# Shaping a nanobody against an MJ1316 domain

The target is a bacterial MJ1316 RNA cyclic group end recognition domain-containing protein, or possibly one domain of it: MIPIQDLFSKIRWDKEFGKGHFEIGYEDHWEEKIIRIAFKKIVFEEGNHFSFQIKLGGEMVTIPFHRIKEVYRDGGIIWQRSR

The starting binder is a nanobody: QVQLVESGGGSVQAGGSLRLSCAASGRTVSSLDMAWFRQAPGKERENVAVIDGLFGTTYYAESVKGRFTISRDNAKNTVYLQMNSLKPEDTAVYYCAARRPNFGYGDEPSLFAYWGQGTQVTVSS

Predicted complex (target, then binder):
Amino acid sequence: MIPIQDLFSKIRWDKEFGKGHFEIGYEDHWEEKIIRIAFKKIVFEEGNHFSFQIKLGGEMVTIPFHRIKEVYRDGGIIWQRSR
Amino acid sequence: QVQLVESGGGSVQAGGSLRLSCAASGRTVSSLDMAWFRQAPGKERENVAVIDGLFGTTYYAESVKGRFTISRDNAKNTVYLQMNSLKPEDTAVYYCAARRPNFGYGDEPSLFAYWGQGTQVTVSS
Repeated sequence: MIPIQDLFSKIRWDKEFGKGHFEIGYEDHWEEKIIRIAFKKIVFEEGNHFSFQIKLGGEMVTIPFHRIKEVYRDGGIIWQRSR
Repeated sequence: QVQLVESGGGSVQAGGSLRLSCAASGRTVSSLDMAWFRQAPGKERENVAVIDGLFGTTYYAESVKGRFTISRDNAKNTVYLQMNSLKPEDTAVYYCAARRPNFGYGDEPSLFAYWGQGTQVTVSS
């Protein structure tokens, strides 16, 4: 299983692979459940290799990469981890 | 602002090698999505190689995989394109391009804010 950062780079740059509709599933620490969000809504900070941002309810929320548990392409799971 | 200056173009025989350089100023190349594009006569400008400003990973067009290598030297603030096993089809003007990584997905030329003036590569059979 490849590192999540390599998968994200493939989504960003691979012309054929990147044509899909991608979603990520991250673990919500507070509610202990997986939340899915479209990959296109992720914001990457310049120089930040450990977390990403998403906009929730008008606020930018920072989420560590290790909280990502699942990635989907066109509704099918393509990446996951158990913890 | 970012300024980019290419060098290293020229003429070679098929099967030969060239190394292109792109000297950058204004921002550190390691903080940018850096890319090489090329444009052959009568064709649209196309991406040939990328080095990702977020994760440092590299990506190549299928037509150049295994033959071209993009790299960077942060001390010299310079990006390189090593071109091996050159073919006549590689003949083009080669451009260095850059963007801040938080402003784009994909390799379309319109997504890149900063461009060099180009360097000609000619591969004869």

The site includes a helix carrying the target's Q5, F8, S9, R12 and W13, neighbouring hydrophobic residues F39, F44 and F65, and loops bearing K15, E46 and H49. Numbering runs sequentially along each chain, without an antibody scheme. Every structure and outcome here is a computed prediction, untested by experiment.

## The helix face and its edges

What happens with T57->F/D107->L? The pair comes out behind in the prediction, with no reliable binding pose. Before the change, the binder's T57 in CDR2 hydrogen bonds to the target's S9, and D107 in CDR3 forms a salt bridge with its K15. Greasy side chains can do neither job, though either mutation could be responsible.

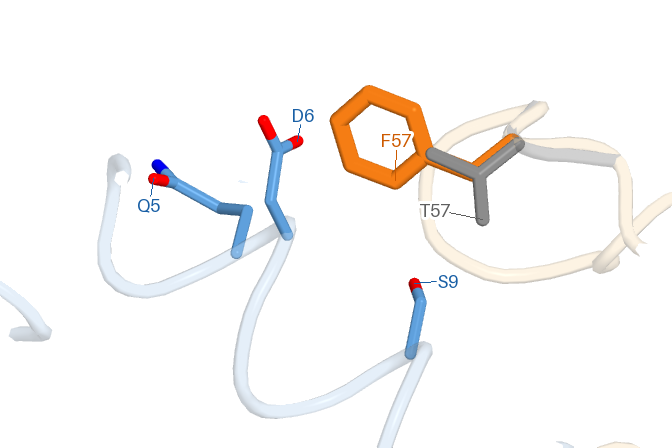
T57->F beside the target's Q5, D6 and S9, with the old side chain gray, the new one orange and target residues blue. Each close-up shows one of several predicted models, with close polar atoms joined by dashes; only those that persist from model to model count as bonds in the text.

Does S31->M in CDR1 make a difference? The ranking holds about level. Methionine rests against the target's E46 as serine does, and its extra length finds no new partner. The starting design remains the current lead.

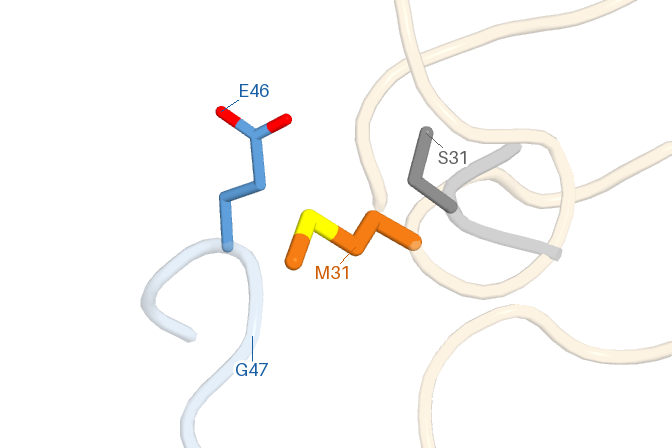
S31->M near the target's E46 and G47.

How does F55->W/A113->D fare? Predicted binding is essentially unchanged, and neither mutation is kept. Tryptophan in CDR2 covers the same target residues as phenylalanine: Q5, F8, F44 and F65. Position 113 in CDR3 makes no lasting contact in either form.

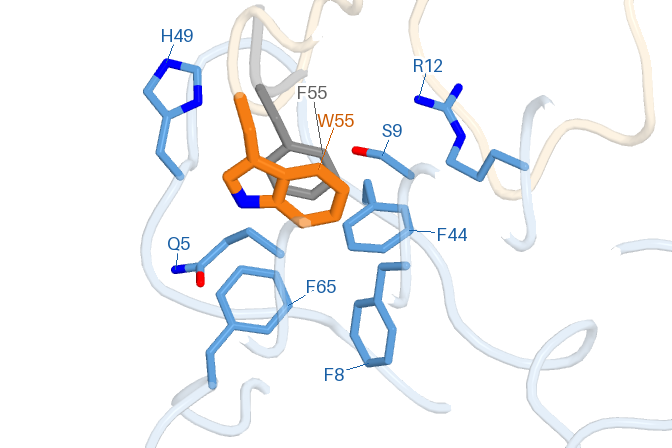
F55->W among the target's Q5, F8, F44, H49 and F65.

What about D52->W/F55->L, both in CDR2? This ranks far worse, and the model cannot place the binder with confidence. The binder's D52 normally forms a salt bridge with the target's R12 and a hydrogen bond with its W13. Replacing that charge with a bulky ring is a plausible cause, but the smaller side chain at 55 may contribute.

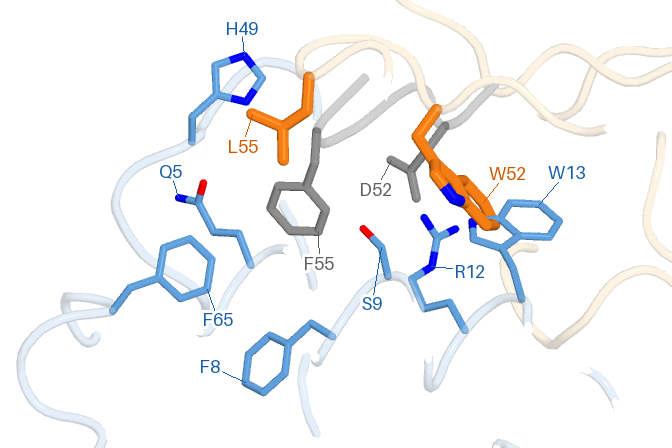
D52->W/F55->L laid onto the earlier design's pose, with the target's F8, R12, W13 and F65.

What does Y105->L/F112->A do in CDR3? The design ranks about the same and is set aside. Tyrosine lies against the target's R12 and F39 and hydrogen bonds to the I42 backbone, while leucine only grazes K40 and K41. Alanine gives up the contact F112 has with the target's W13. New CDR2 contacts with the target's Q5 and S9 may offset these losses.

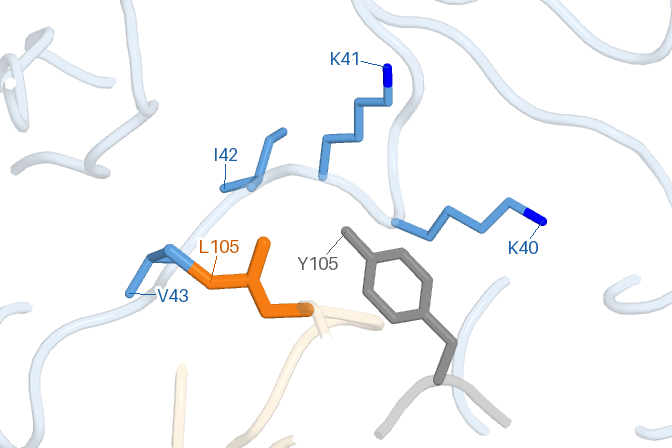
Y105->L near the target's K40, K41, I42 and V43, with the old binder laid onto the new pose.

Can histidines serve, as in F55->H/Y59->H? The result is a poorer predicted binder with an uncertain pose. The binder's F55 sits on a largely hydrophobic patch, and Y59 lies along the target's S9, K10, W13 and D14. Smaller, more polar rings probably cover these surfaces less well.

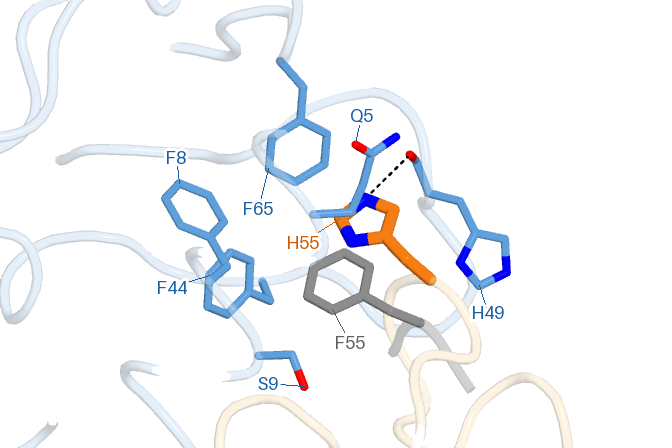
F55->H with the target's Q5, F8, F44 and F65.

## CDR3 and the aromatic patch

What follows from G104->A/D107->G? The modelled interface improves, and this becomes the current lead. Position 104 only brushes the target's R12 before and after, while glycine at 107 abandons the K15 salt bridge. Nearby, however, the binder's F103 gains contact with the target's F39, and Y105 with W13 and D14. Moving the flexible glycine along the loop may let CDR3 settle differently, though neither mutation is tested alone.

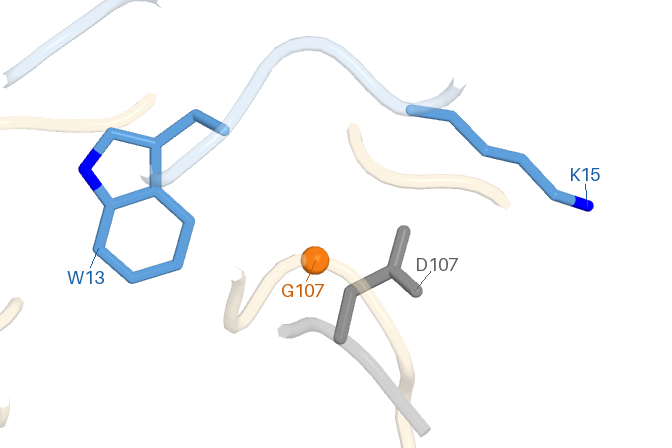
D107->G beside the target's W13 and K15.

How does F55->W/A113->D behave on this background? It is predicted to strengthen binding, and both mutations join the current lead. W55 keeps contact with the target's Q5, F8 and F65 and now hydrogen bonds to the H49 backbone, which phenylalanine's ring cannot do. D113 still has no steady partner, making tryptophan the likelier contributor. The same pair was neutral earlier, so its value depends on the rest of the binder.

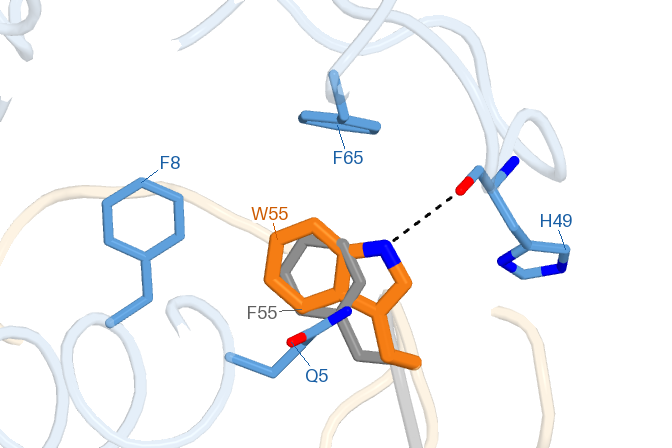
F55->W with the target's Q5, F8, H49 and F65.

## Around E46, H49, K15 and W13

Where does R27->Y/F112->Q lead? It falls far behind in the prediction and yields no dependable pose. The binder loses CDR1's salt bridge from R27 to the target's E46, along with the ring that F112 sets against W13. Alanine at 112 was tolerated in an earlier pair, which casts suspicion on R27->Y without settling the matter.

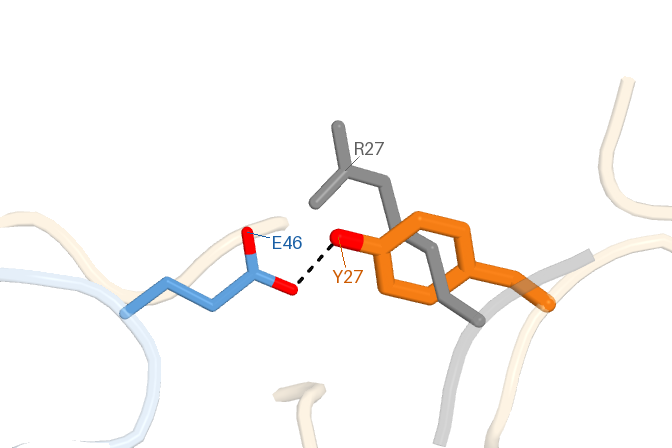
R27->Y near the target's E46.

What is the effect of G53->S/E108->N? The design ranks worse. Position 53 in CDR2 goes from skimming the target's H49 to making a backbone hydrogen bond with it, but neutral N108 in CDR3 loses the salt bridge to K15. The binder's L54, F103 and Y105 also shed contacts, so the new bond apparently cannot cover the cost.

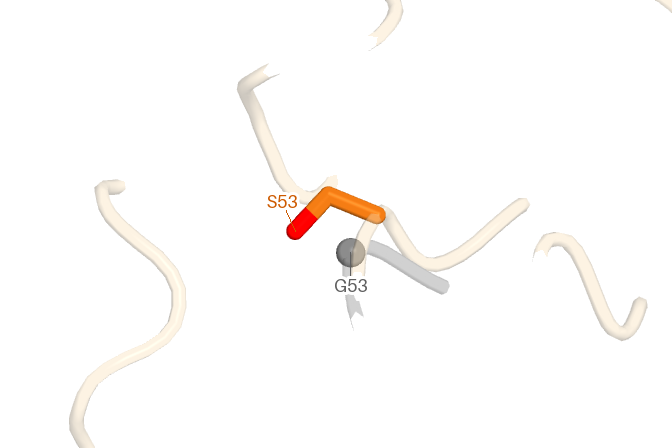
G53->S, with no target residue close enough to be drawn.

And E108->D on its own? It is predicted to weaken binding. Aspartate keeps the charge but is one carbon shorter, and the salt bridge to the target's K15 disappears. The binder's Y105 also leaves the target's G18. Reach seems to matter in this setting.

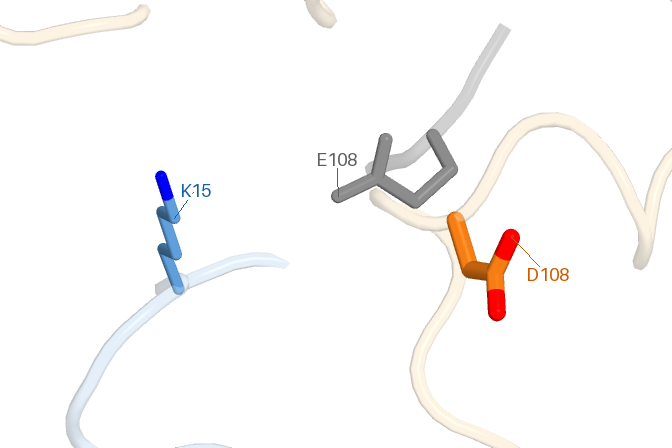
E108->D and the target's K15.

How does S30->T/V50->G turn out? The modelled interface deteriorates. In CDR1, a faint contact with the target's H49 vanishes. In CDR2, valine rests on the target's W13, which glycine hardly reaches. The binder's A35 picks up contact with that ring, but R99 loses it and W55 loses its H49 bond. Weaker support around W13 is one possible explanation.

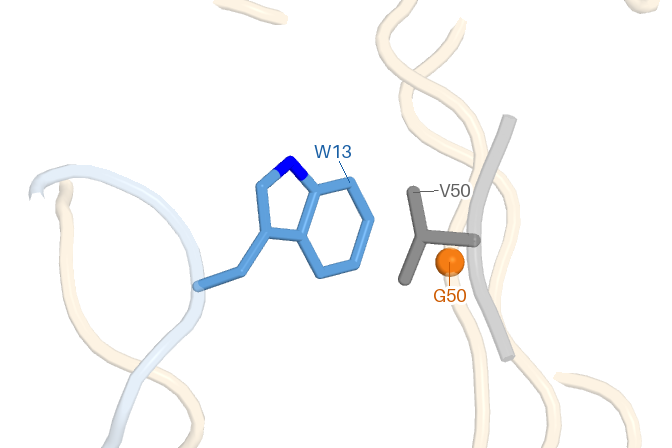
V50->G beside the target's W13.

What comes of Y105->Q/E108->D? The pair comes out ahead in the prediction and becomes the current lead. Tyrosine has been lying across the target's R12 to K15 and G18. Glutamine instead tucks against I11 and F39 and hydrogen bonds to the backbones of G18 and G20, a job that suits its slim polar amide. D108 again misses the target's K15, which now pairs with the binder's framework E44. Since E108->D alone ranked worse, glutamine probably drives the gain.

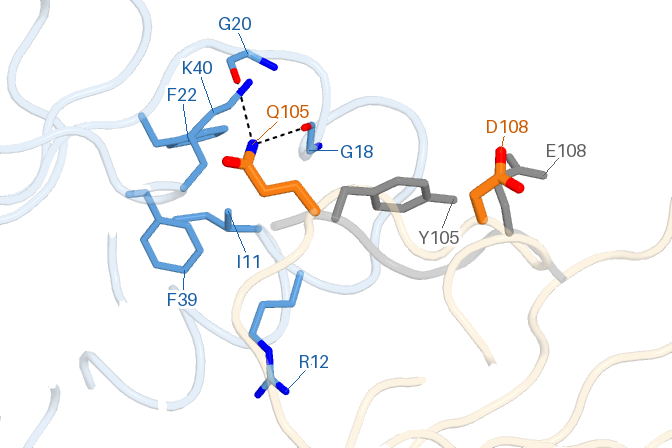
Y105->Q/E108->D, with the target's I11, G18, G20 and F39.

What happens with S31->W/Y59->G? This is a much poorer predicted binder. Serine at 31 has no steady contact in the current lead, whereas tryptophan spreads over the target's F44, E45, E46, G47 and H49. Glycine, meanwhile, removes Y59's packing on the target's W13 and D14 and its hydrogen bond to D14. That loss may outweigh the added surface, or the tryptophan may itself disturb the fit.

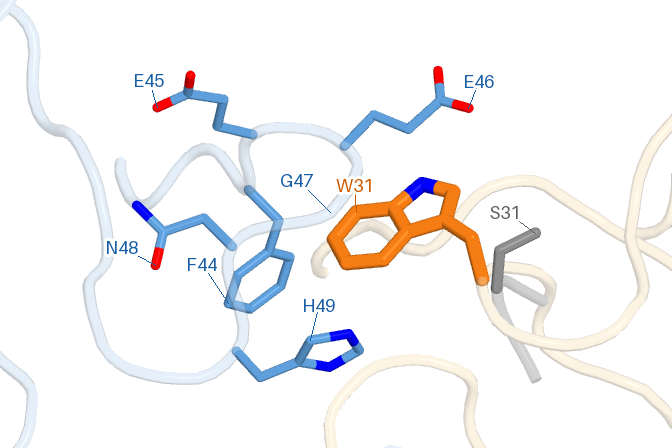
S31->W against the target's loop from F44 to H49.

## The CDR3 backbone and the F44 loop

Does P109->A matter? The design ranks better, and alanine is carried forward. Neither residue makes steady contact with the target, and the binder even loses its E44 salt bridge to K15 and its F103 contact with R12. The contacts do not explain the gain, though removing proline's constraint might ease the CDR3 backbone.

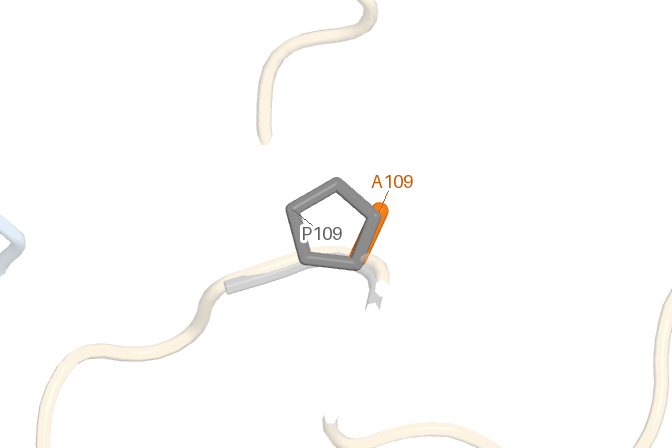
P109->A, with no target residue near enough to be drawn.

What about W55->F/G107->Y? The modelled interface deteriorates sharply. Phenylalanine still covers the target's Q5, F8 and F65 but loses the H49 bond. Tyrosine leans on the target's K15 in place of glycine's backbone hydrogen bond to R12, and the binder's Q105 loses its bond to G20. Both mutations remove hydrogen bonds, and their effects cannot be separated.

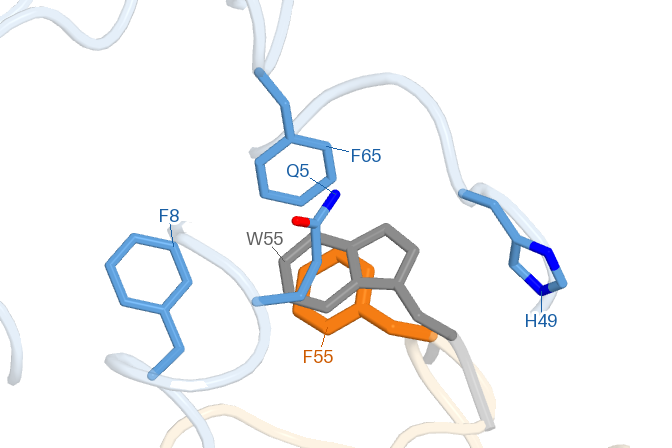
W55->F with the target's Q5, F8, H49 and F65.

How does L54->F in CDR2 compare? It comes out behind in the prediction. Leucine touches the target's F44 and makes a backbone hydrogen bond with H49. Phenylalanine reaches F44, N48, H49 and F65, but that bond goes, as does the salt bridge from the binder's R27 to the target's E46. The larger ring may nudge the loops out of register.

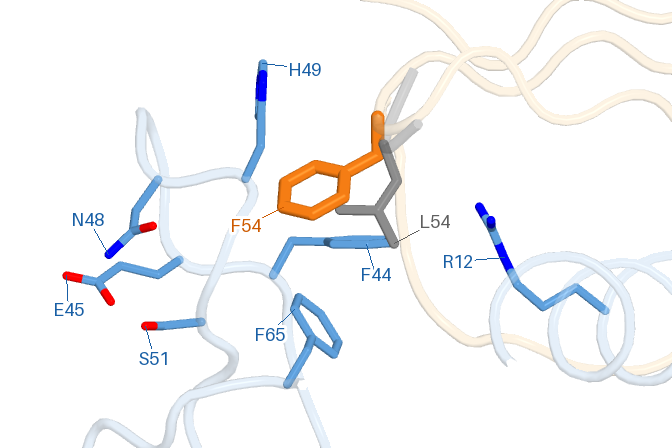
L54->F among the target's F44, N48, H49 and F65.

## What this target wants

The best design carries F55->W/G104->A/Y105->Q/D107->G/E108->D/P109->A/A113->D. It ranks far better than the start, with a confidently predicted interface: QVQLVESGGGSVQAGGSLRLSCAASGRTVSSLDMAWFRQAPGKERENVAVIDGLWGTTYYAESVKGRFTISRDNAKNTVYLQMNSLKPEDTAVYYCAARRPNFAQGGDASLFDYWGQGTQVTVSS

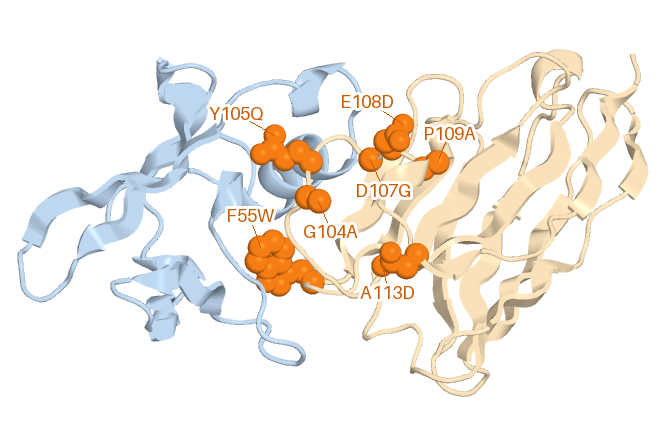
The final complex, with the target pale blue, the binder pale orange and side chains that differ from the start as orange spheres.

The predictions favor designs that surround the target's R12 and W13. The binder's acidic D33 and D52 pair with the arginine, while V50, Y59, R99 and F112 pack around the tryptophan. The target's hydrophobic patch takes leucine at 54, tryptophan at 55 and phenylalanine at 103, with the first two also hydrogen bonding to H49. At the edge, a positive R27 meets the target's E46.

In CDR3, the predictions favor hydrogen bonds to the target's backbone: glutamine at 105 reaching G18 and G20, and glycines at 106 and 107 lying along I11 and R12. Alanine is preferred to proline at 109, and a salt bridge to the target's K15 appears dispensable.

They disfavor a larger ring at 54 and, on evidence from paired mutations, bulk at 52 or 107, shrinking 50 or 59, and losing the charge at 27. Extra contact surface does not pay in these models when established hydrogen bonds and salt bridges are lost with it.